The target was methionine--tRNA ligase from Eubacteriales, the enzyme that attaches methionine to its transfer RNA, and the sequence used may represent a single domain of it. The binding site was a largely nonpolar stretch of strands and loops, bordered by lysines and acidic side chains. Nothing here was measured in an experiment: the structures and the outcomes were all computed.

Target sequence: MTKTKNDSIITYNDYMKLNLRIGKIIECEEVKKSKKLLCFKVRIGNRTRQILSGIKGYYEMDELVGKQVLVLENIQPATMAGMQSEGVILSAEDSEGNLALLVPDKNVDTGAEVY

Starting design, a 65-residue minibinder: PRVRPFRRGGRRMAEITVAGRTFEIEVPPDLAAFLHEQTAAEFREREGFTDADIAELEDVFLELF

A model of the two together, with the target as the first chain:
């Protein structure tokens, strides 16, 4: 029930299992009955993925549309509130509770591979 | 209260109450749906939760997230 990051060393092949890509948020909607969940449509190359994330209180919804984000795409989809999440928009949170999305320093084409 | 957020060592946590039982979970905002599915599977297997209990768990997650 508690998820804790594993400090074990991974191999190069383990790292390459992660399909990390840059996506662009093209739509953002609230999720009913939830105060923090947002439902994103994220363009990744020629694909569009629906992704749920509980970051509403950290960003205004209109500043999120058009934003480039770091996405883990090849996670097994999960369902919550009848909605499917098809990836993870990666973020970082410090010990003071500040949350920031991980973004490319410069704009790149949607679907750009991340190494 | 069936959801009580707190912090442990800088990590976002919650104490949740579902089906009359209390549990602690870690609450990463970007993993809400994945955490929900993993928790539901564990509760069915290890705590004997019924479909009704799992529906209650989802409502608790919607309060939490």
């Amino acid at each position: 029930m508690t998820k804790t990051k594993n400090d074990s060393i991974i191999t190069y092949n383990d790292y390459m299992k992660l399909n990390l890509r840059i996506g662009k948020i093209i739509e953002c909607e609230e999720v009913k009955k939830s105060k923090k969940l947002l439902c994103f449509k994220v363009r990744i190359g020629n694909r569009t993925r629906q992704i749920l994330s509980g970051i509403k209180g950290y960003y205004e919804m209109d500043e999120l549309v058009g934003k480039q984000v770091l996405v883990l795409e090849n996670i097994q989809p999960a369902t919550m509130a009848g909605m499917q999440s098809e990836g993870v928009i990666l973020s970082a949170e410090d010990s003071e509770g500040n949350l920031a999305l991980l973004v490319p320093d410069k704009n790149v084409d949607t679907g750009a591979e991340v190494y | 209260p069936r959801v009580r957020p707190f912090r442990r060592g800088g990590r976002r946590m919650a104490e949740i109450t579902v089906a009359g039982r209390t549990f602690e979970i870690e609450v990463p905002p970007d993993l809400a749906a994945f955490l929900h599915e993993q928790t539901a599977a564990e509760f069915r297997e290890r705590e004997g939760f019924t479909d009704a209990d799992i529906a209650e768990l989802e409502d608790v997650f919607l309060e939490l997230f």

The starting binder met the target mainly through a loop and two helices. Pro29 in the loop lay against the target's Gly54 and Leu99, while Phe34 in the first helix sat among the target's Ile75, Pro77, Ala78, Ser85, Gly87 and Val88. The second helix reached the target's Met80, and two arginines on the binder's strands formed salt bridges with the target's Glu93. Each step made one mutation in the current lead, the best design up to that point, and was judged against it.

The first step was Glu37Tyr, in the binder's first helix. The glutamate rested against the target's Ala78 and hydrogen bonded to the backbone of Thr79. The variant was predicted to bind more weakly, and the starting design remained the current lead. No reliable placement of the binder emerged, so the tyrosine's contacts could not be read. A rigid ring may have been hard to accommodate so close to the target's backbone.

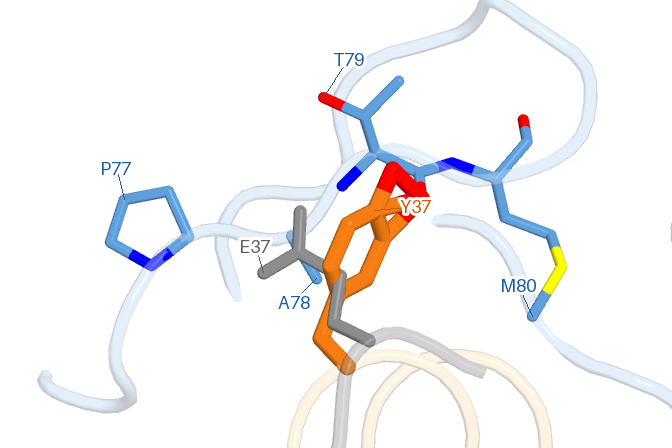
Glu37Tyr beside the target's Pro77, Ala78, Thr79 and Met80, with the old side chain in gray, the new one in orange and target residues in blue. Throughout, dashed lines are the polar contacts of just the one model drawn; the discussion ignores those that don't recur across predictions.

Pro28Phe altered the loop leading into the first helix, where the proline had no consistent contact with the target. Predicted binding became tighter, and this design became the current lead. The phenylalanine only grazed the target's Lys3, and the binder's Asp30 lost its contact with Val88, so the contacts did not explain the gain. Removing a proline may have let the loop settle differently.

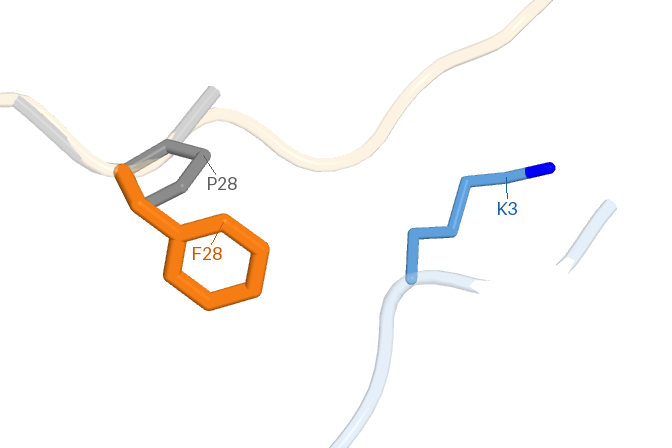
Pro28Phe with the target's Lys3.

Gln38Glu put a negative charge on the first helix. The glutamine had touched the target's Lys3 in the starting design but held no lasting contact in the current lead. The mutation left predicted binding essentially unchanged and was not kept. The glutamate came only into marginal contact with Lys3 and formed no salt bridge, perhaps because a lysine so near the end of a chain is a mobile, well-solvated partner.

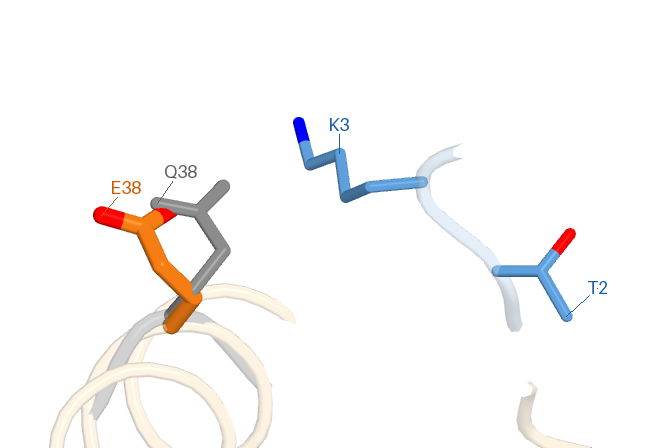
Gln38Glu near the target's Thr2 and Lys3.

In the second helix, Leu62Ala shortened a side chain that leaned on the target's Met80. This design was predicted to bind more weakly and was dropped. The alanine just brushed the target's Lys33 and Met80, and the binder's Glu58 lost its hydrogen bond to the backbone of Ala81. New contacts from the binder's Asp30 to Val88 and from Phe65 to Met80 did not compensate. A methyl group was probably too short to keep this helix well seated.

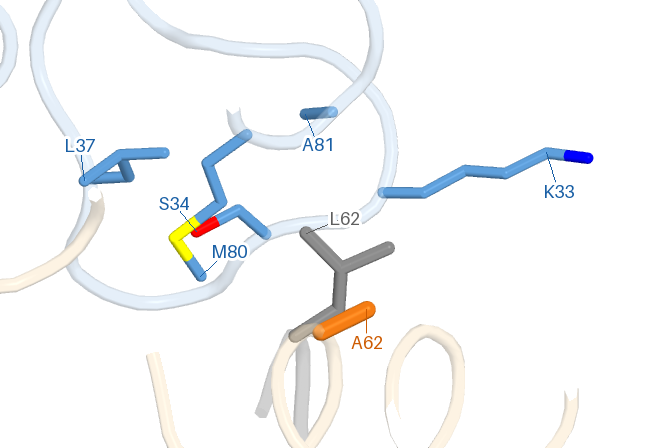
Leu62Ala among the target's Lys33, Ser34, Leu37, Met80 and Ala81.

Arg12Tyr came next, on the binder's second strand. The arginine made a salt bridge with the target's Glu93 and a hydrogen bond to Tyr58, but also lay near the like charge of Lys36. Predicted binding was about the same, and the arginine stayed. The tyrosine touched those target residues only faintly, while the binder's Glu42 gained a salt bridge with Lys3. That gain, together with relief from the charge repulsion, may have offset the lost bonds.

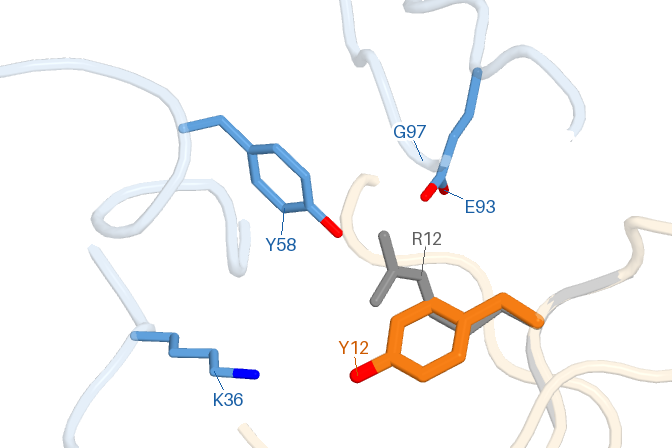
Arg12Tyr with the target's Lys36, Tyr58, Glu93 and Gly97.

On the third strand, Glu24Gln removed the charge from a residue that had no regular partner on the target. The design was predicted to bind neither more tightly nor more weakly, and it was set aside. The glutamine made only a glancing contact with the target's Met1, as suited a position largely outside the interface.

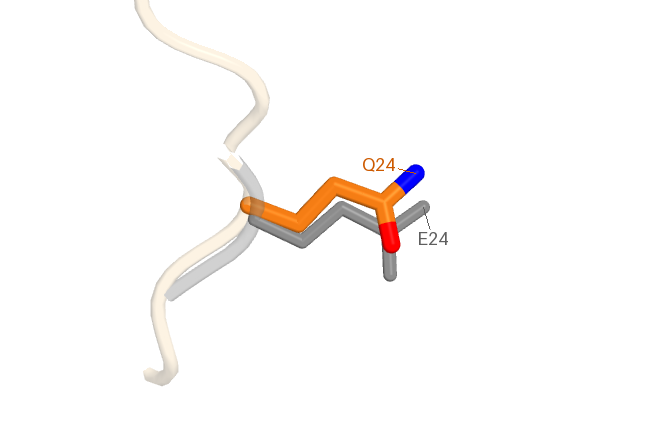
Glu24Gln, with no target residue near enough to be drawn.

Arg46Glu reversed a charge on the first helix, where the arginine just skimmed the target's Met1. The prediction showed no real change in binding, so the current lead stood. The glutamate skimmed Met1 in the same way. With no charged partner engaged, the sign of the charge apparently mattered little.

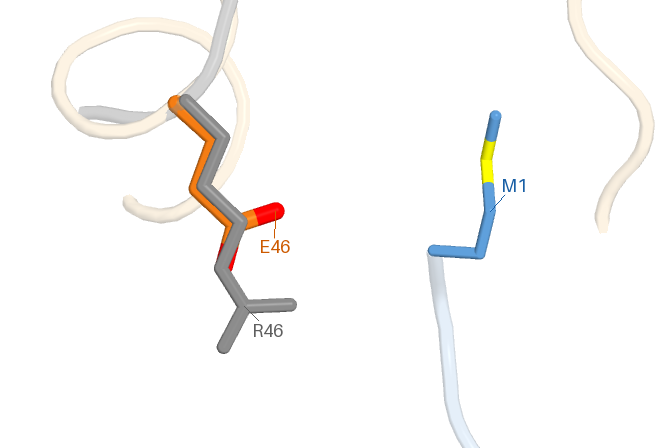
Arg46Glu beside the target's Met1.

Glu37Pro returned to the binder glutamate that lay on the target's Ala78 and bonded to the backbone of Thr79. Weaker binding was predicted, and the mutation was discarded. The proline hardly reached Ala78 and made no hydrogen bond. Elsewhere the binder's Ala33 shifted from the target's Ala78 to Leu52, Phe61 came off Met80, and Arg46 settled against Met1. Proline lacks the backbone amide hydrogen that a helix relies on, so it probably distorted the helix and displaced its neighbours.

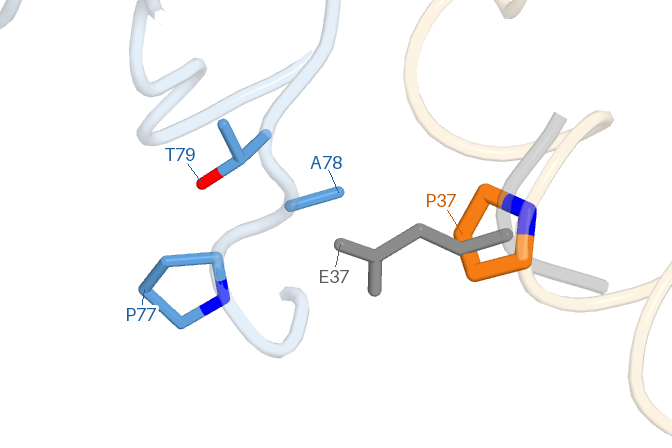
Glu37Pro with the target's Pro77, Ala78 and Thr79.

Glu37Leu replaced the same glutamate with a nonpolar side chain unable to form its bond to the target's Thr79. This variant was predicted to bind about as tightly as the current lead and was not adopted. The leucine kept the contact with Ala78, and the binder's Ala33 picked up the target's Met80. The hydrogen bond thus seemed dispensable, provided the replacement suited a helix and fitted against Ala78.

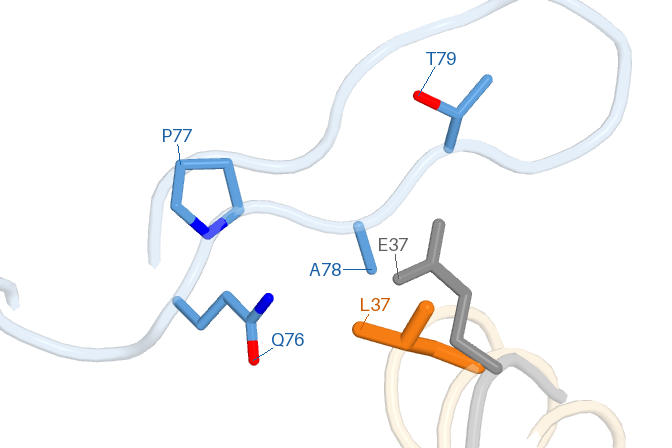
Glu37Leu alongside the target's Gln76, Pro77, Ala78 and Thr79.

One helical turn earlier in the binder, Ala33Phe enlarged a small residue that sat against the target's Ala78. Predicted binding held level, and the alanine was retained. The ring reached widely, to the target's Leu37, Leu52, Ala78, Thr79, Met80, Met83 and Ser85. However, the binder's Leu62 lost Met80, while Glu58 moved against Met80 and Ala81. The ring may have made room for itself by shifting the second helix, trading one set of contacts for another.

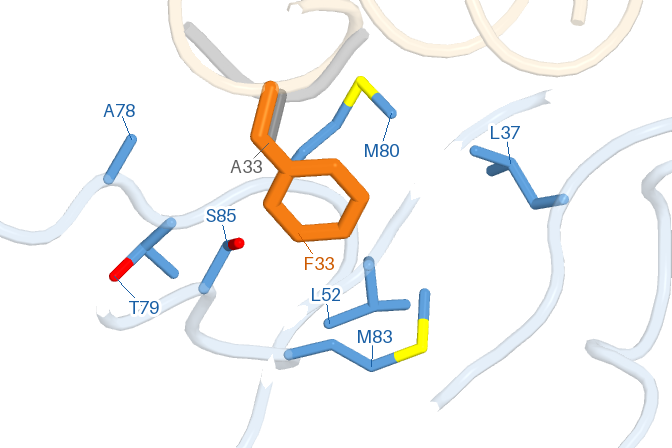
Ala33Phe among the target's Leu37, Leu52, Ala78, Thr79, Met80, Met83 and Ser85.

Asp30Arg changed both size and charge in the binder's loop, where the aspartate hydrogen bonded to the side chain and backbone of the target's Ser91. The result was predicted to bind more weakly and was not carried forward. The arginine kept a bond to Ser91, lay along the target's Ile55 and Leu99, and formed a salt bridge with Glu93. Although the binder's Ala33 gained Met80, Pro29 lost Leu99 and Phe65 lost its backbone bond to the target's Leu37. The long side chain probably crowded the loop and disturbed the fit as far away as the binder's tail.

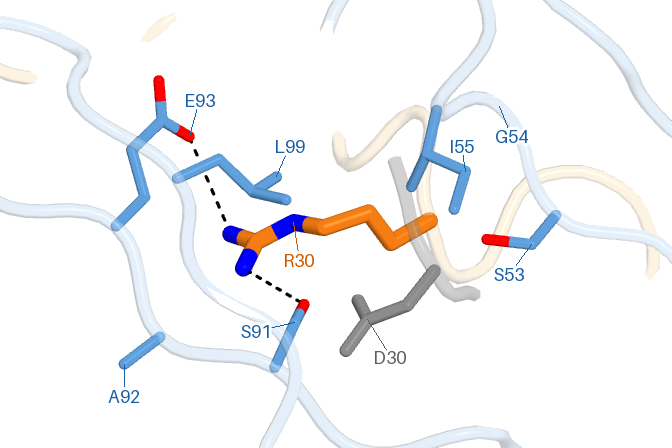
Asp30Arg with the target's Ser53, Gly54, Ile55, Ser91, Ala92, Glu93 and Leu99.

His36Phe swapped one ring for another on the first helix, where the histidine only lightly touched the target's Thr79 and Met80. The design was predicted to bind more tightly and became the current lead, with Phe28 carried along. The new ring lay firmly against Met80. The binder's Asp30 regained Val88, while Phe43 left Met1 and Leu62 left Met80. Methionine's flexible, sulfur-containing side chain pairs well with aromatic rings, and the less polar phenylalanine was probably the better match.

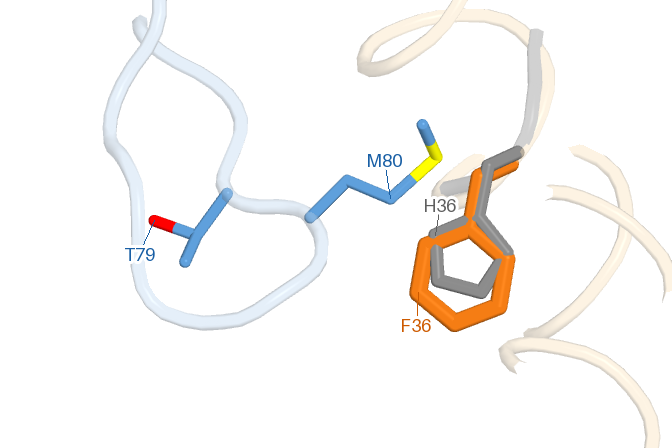
His36Phe beside the target's Thr79 and Met80.

Asp30Ser placed a smaller, uncharged residue in the binder's loop. The aspartate at this point touched the target's Val88 and bonded to the backbone of Ser91. Tighter binding was predicted, so the serine joined Phe28 and Phe36 in the current lead. It made only light contacts with the target's Leu52, Ser53, Val88, Ile89 and Ser91, and the binder's Leu62 returned to Met80. Taken with the arginine result, this suggested a confined spot where crowding, or the cost of burying a charge, outweighed the value of hydrogen bonds.

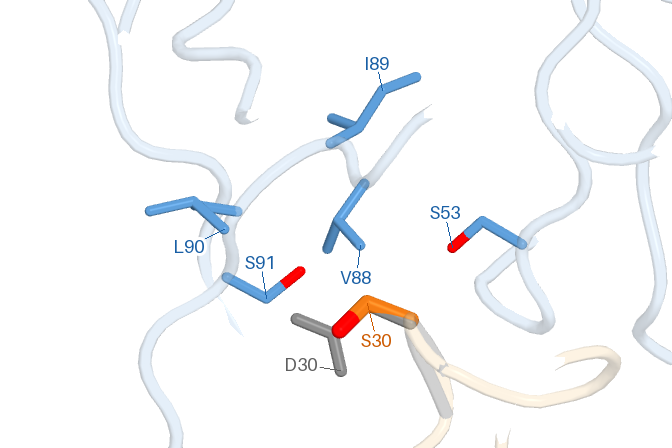
Asp30Ser with the target's Ser53, Val88, Ile89, Leu90 and Ser91.

Glu37Tyr was then made in this newer background, where the binder's glutamate still met the target's Ala78 and the backbone of Thr79. Once again it was predicted to bind more weakly, and the glutamate stayed. This time the tyrosine could be placed: it lay against the target's Gln76 and Ala78 and hydrogen bonded to Gln76. Since leucine had given up the Thr79 bond without penalty, the ring's bulk or shape was the likelier problem, though the contacts showed no clear cause.

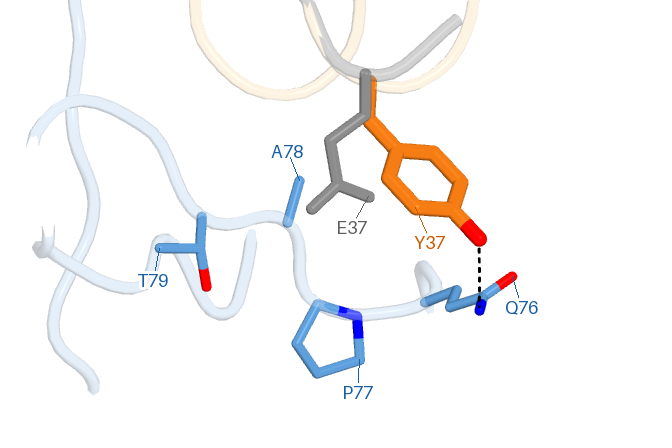
Glu37Tyr alongside the target's Gln76, Pro77, Ala78 and Thr79.

Glu58Asp shortened an acidic residue on the second helix that hydrogen bonded to the backbone of the target's Ala81. There was no appreciable shift in predicted binding, and the current lead was unchanged. The aspartate made the same bond, so either length appeared sufficient.

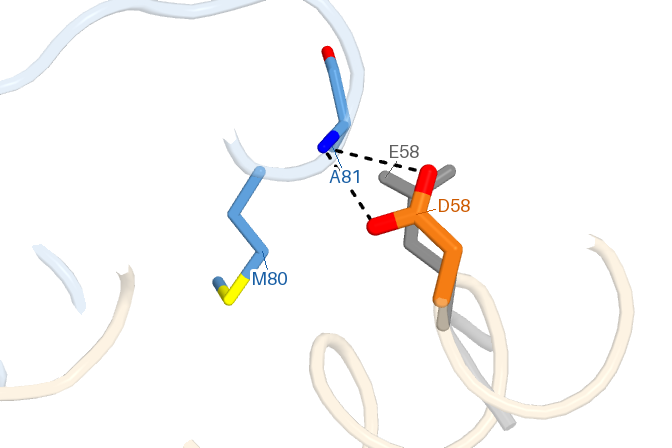
Glu58Asp near the target's Met80 and Ala81.

Leu62Asn introduced a polar side chain of similar size on the second helix, where the leucine now touched the target's Lys33, Met80 and Ala81. Predicted binding was comparable, and the leucine was kept. The asparagine stayed against Lys33 and its backbone bonded to that of the target's Lys35, while the binder's Phe65 moved onto Met80. Set beside the alanine result, this suggested that the position needed some bulk but did not have to be hydrophobic.

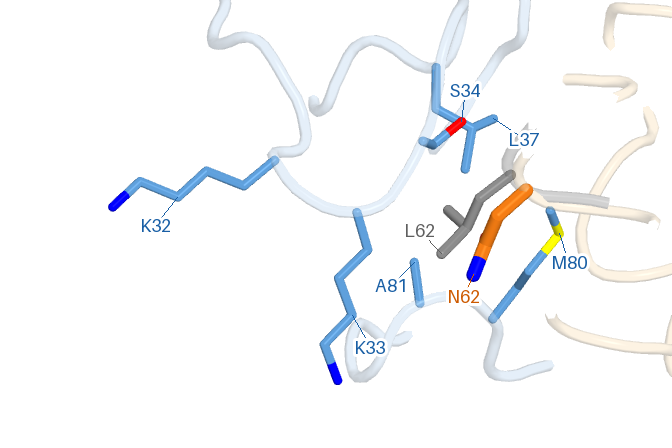
Leu62Asn among the target's Lys32, Lys33, Ser34, Leu37, Met80 and Ala81.

The best design overall carried Pro28Phe, Asp30Ser and His36Phe. It was predicted to bind far more tightly than the starting design, and its interface was modelled with confidence.

Final design: PRVRPFRRGGRRMAEITVAGRTFEIEVFPSLAAFLFEQTAAEFREREGFTDADIAELEDVFLELF

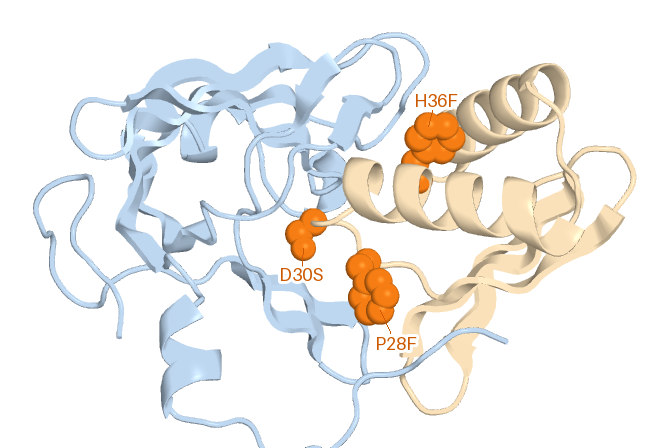
The whole final complex, with the target in pale blue, the binder in pale orange and the side chains that differ from the start as orange spheres.

The predictions favored a binder that covered the target's Met80 with nonpolar side chains, here Phe36, Phe61 and Leu62, and set Phe34 into the patch between the target's Ile75 and Val88. Further support came from the binder's Pro29 at Gly54 and Leu99, Leu31 at Val88, Arg7 at Glu93, and the backbone of Phe65 at the target's Ser34, Lys36 and Leu37. Of these binder positions only 36 and 62 were varied, so the importance of the others rested on the modelled structure alone.

The preferred binder residues were phenylalanine at 36, a small neutral serine at 30 and, for reasons the contacts left unclear, phenylalanine over proline at 28. Position 37 accepted glutamate or leucine, 62 leucine or asparagine, and 58 either acid. The predictions argued against tyrosine or proline at 37, arginine at 30 and alanine at 62. Charge changes at 12, 24, 38 and 46 brought no predicted benefit, and neither did the wider contacts of a ring at 33. Overall, they favored side chains that fitted the space available and left the rest of the interface well seated.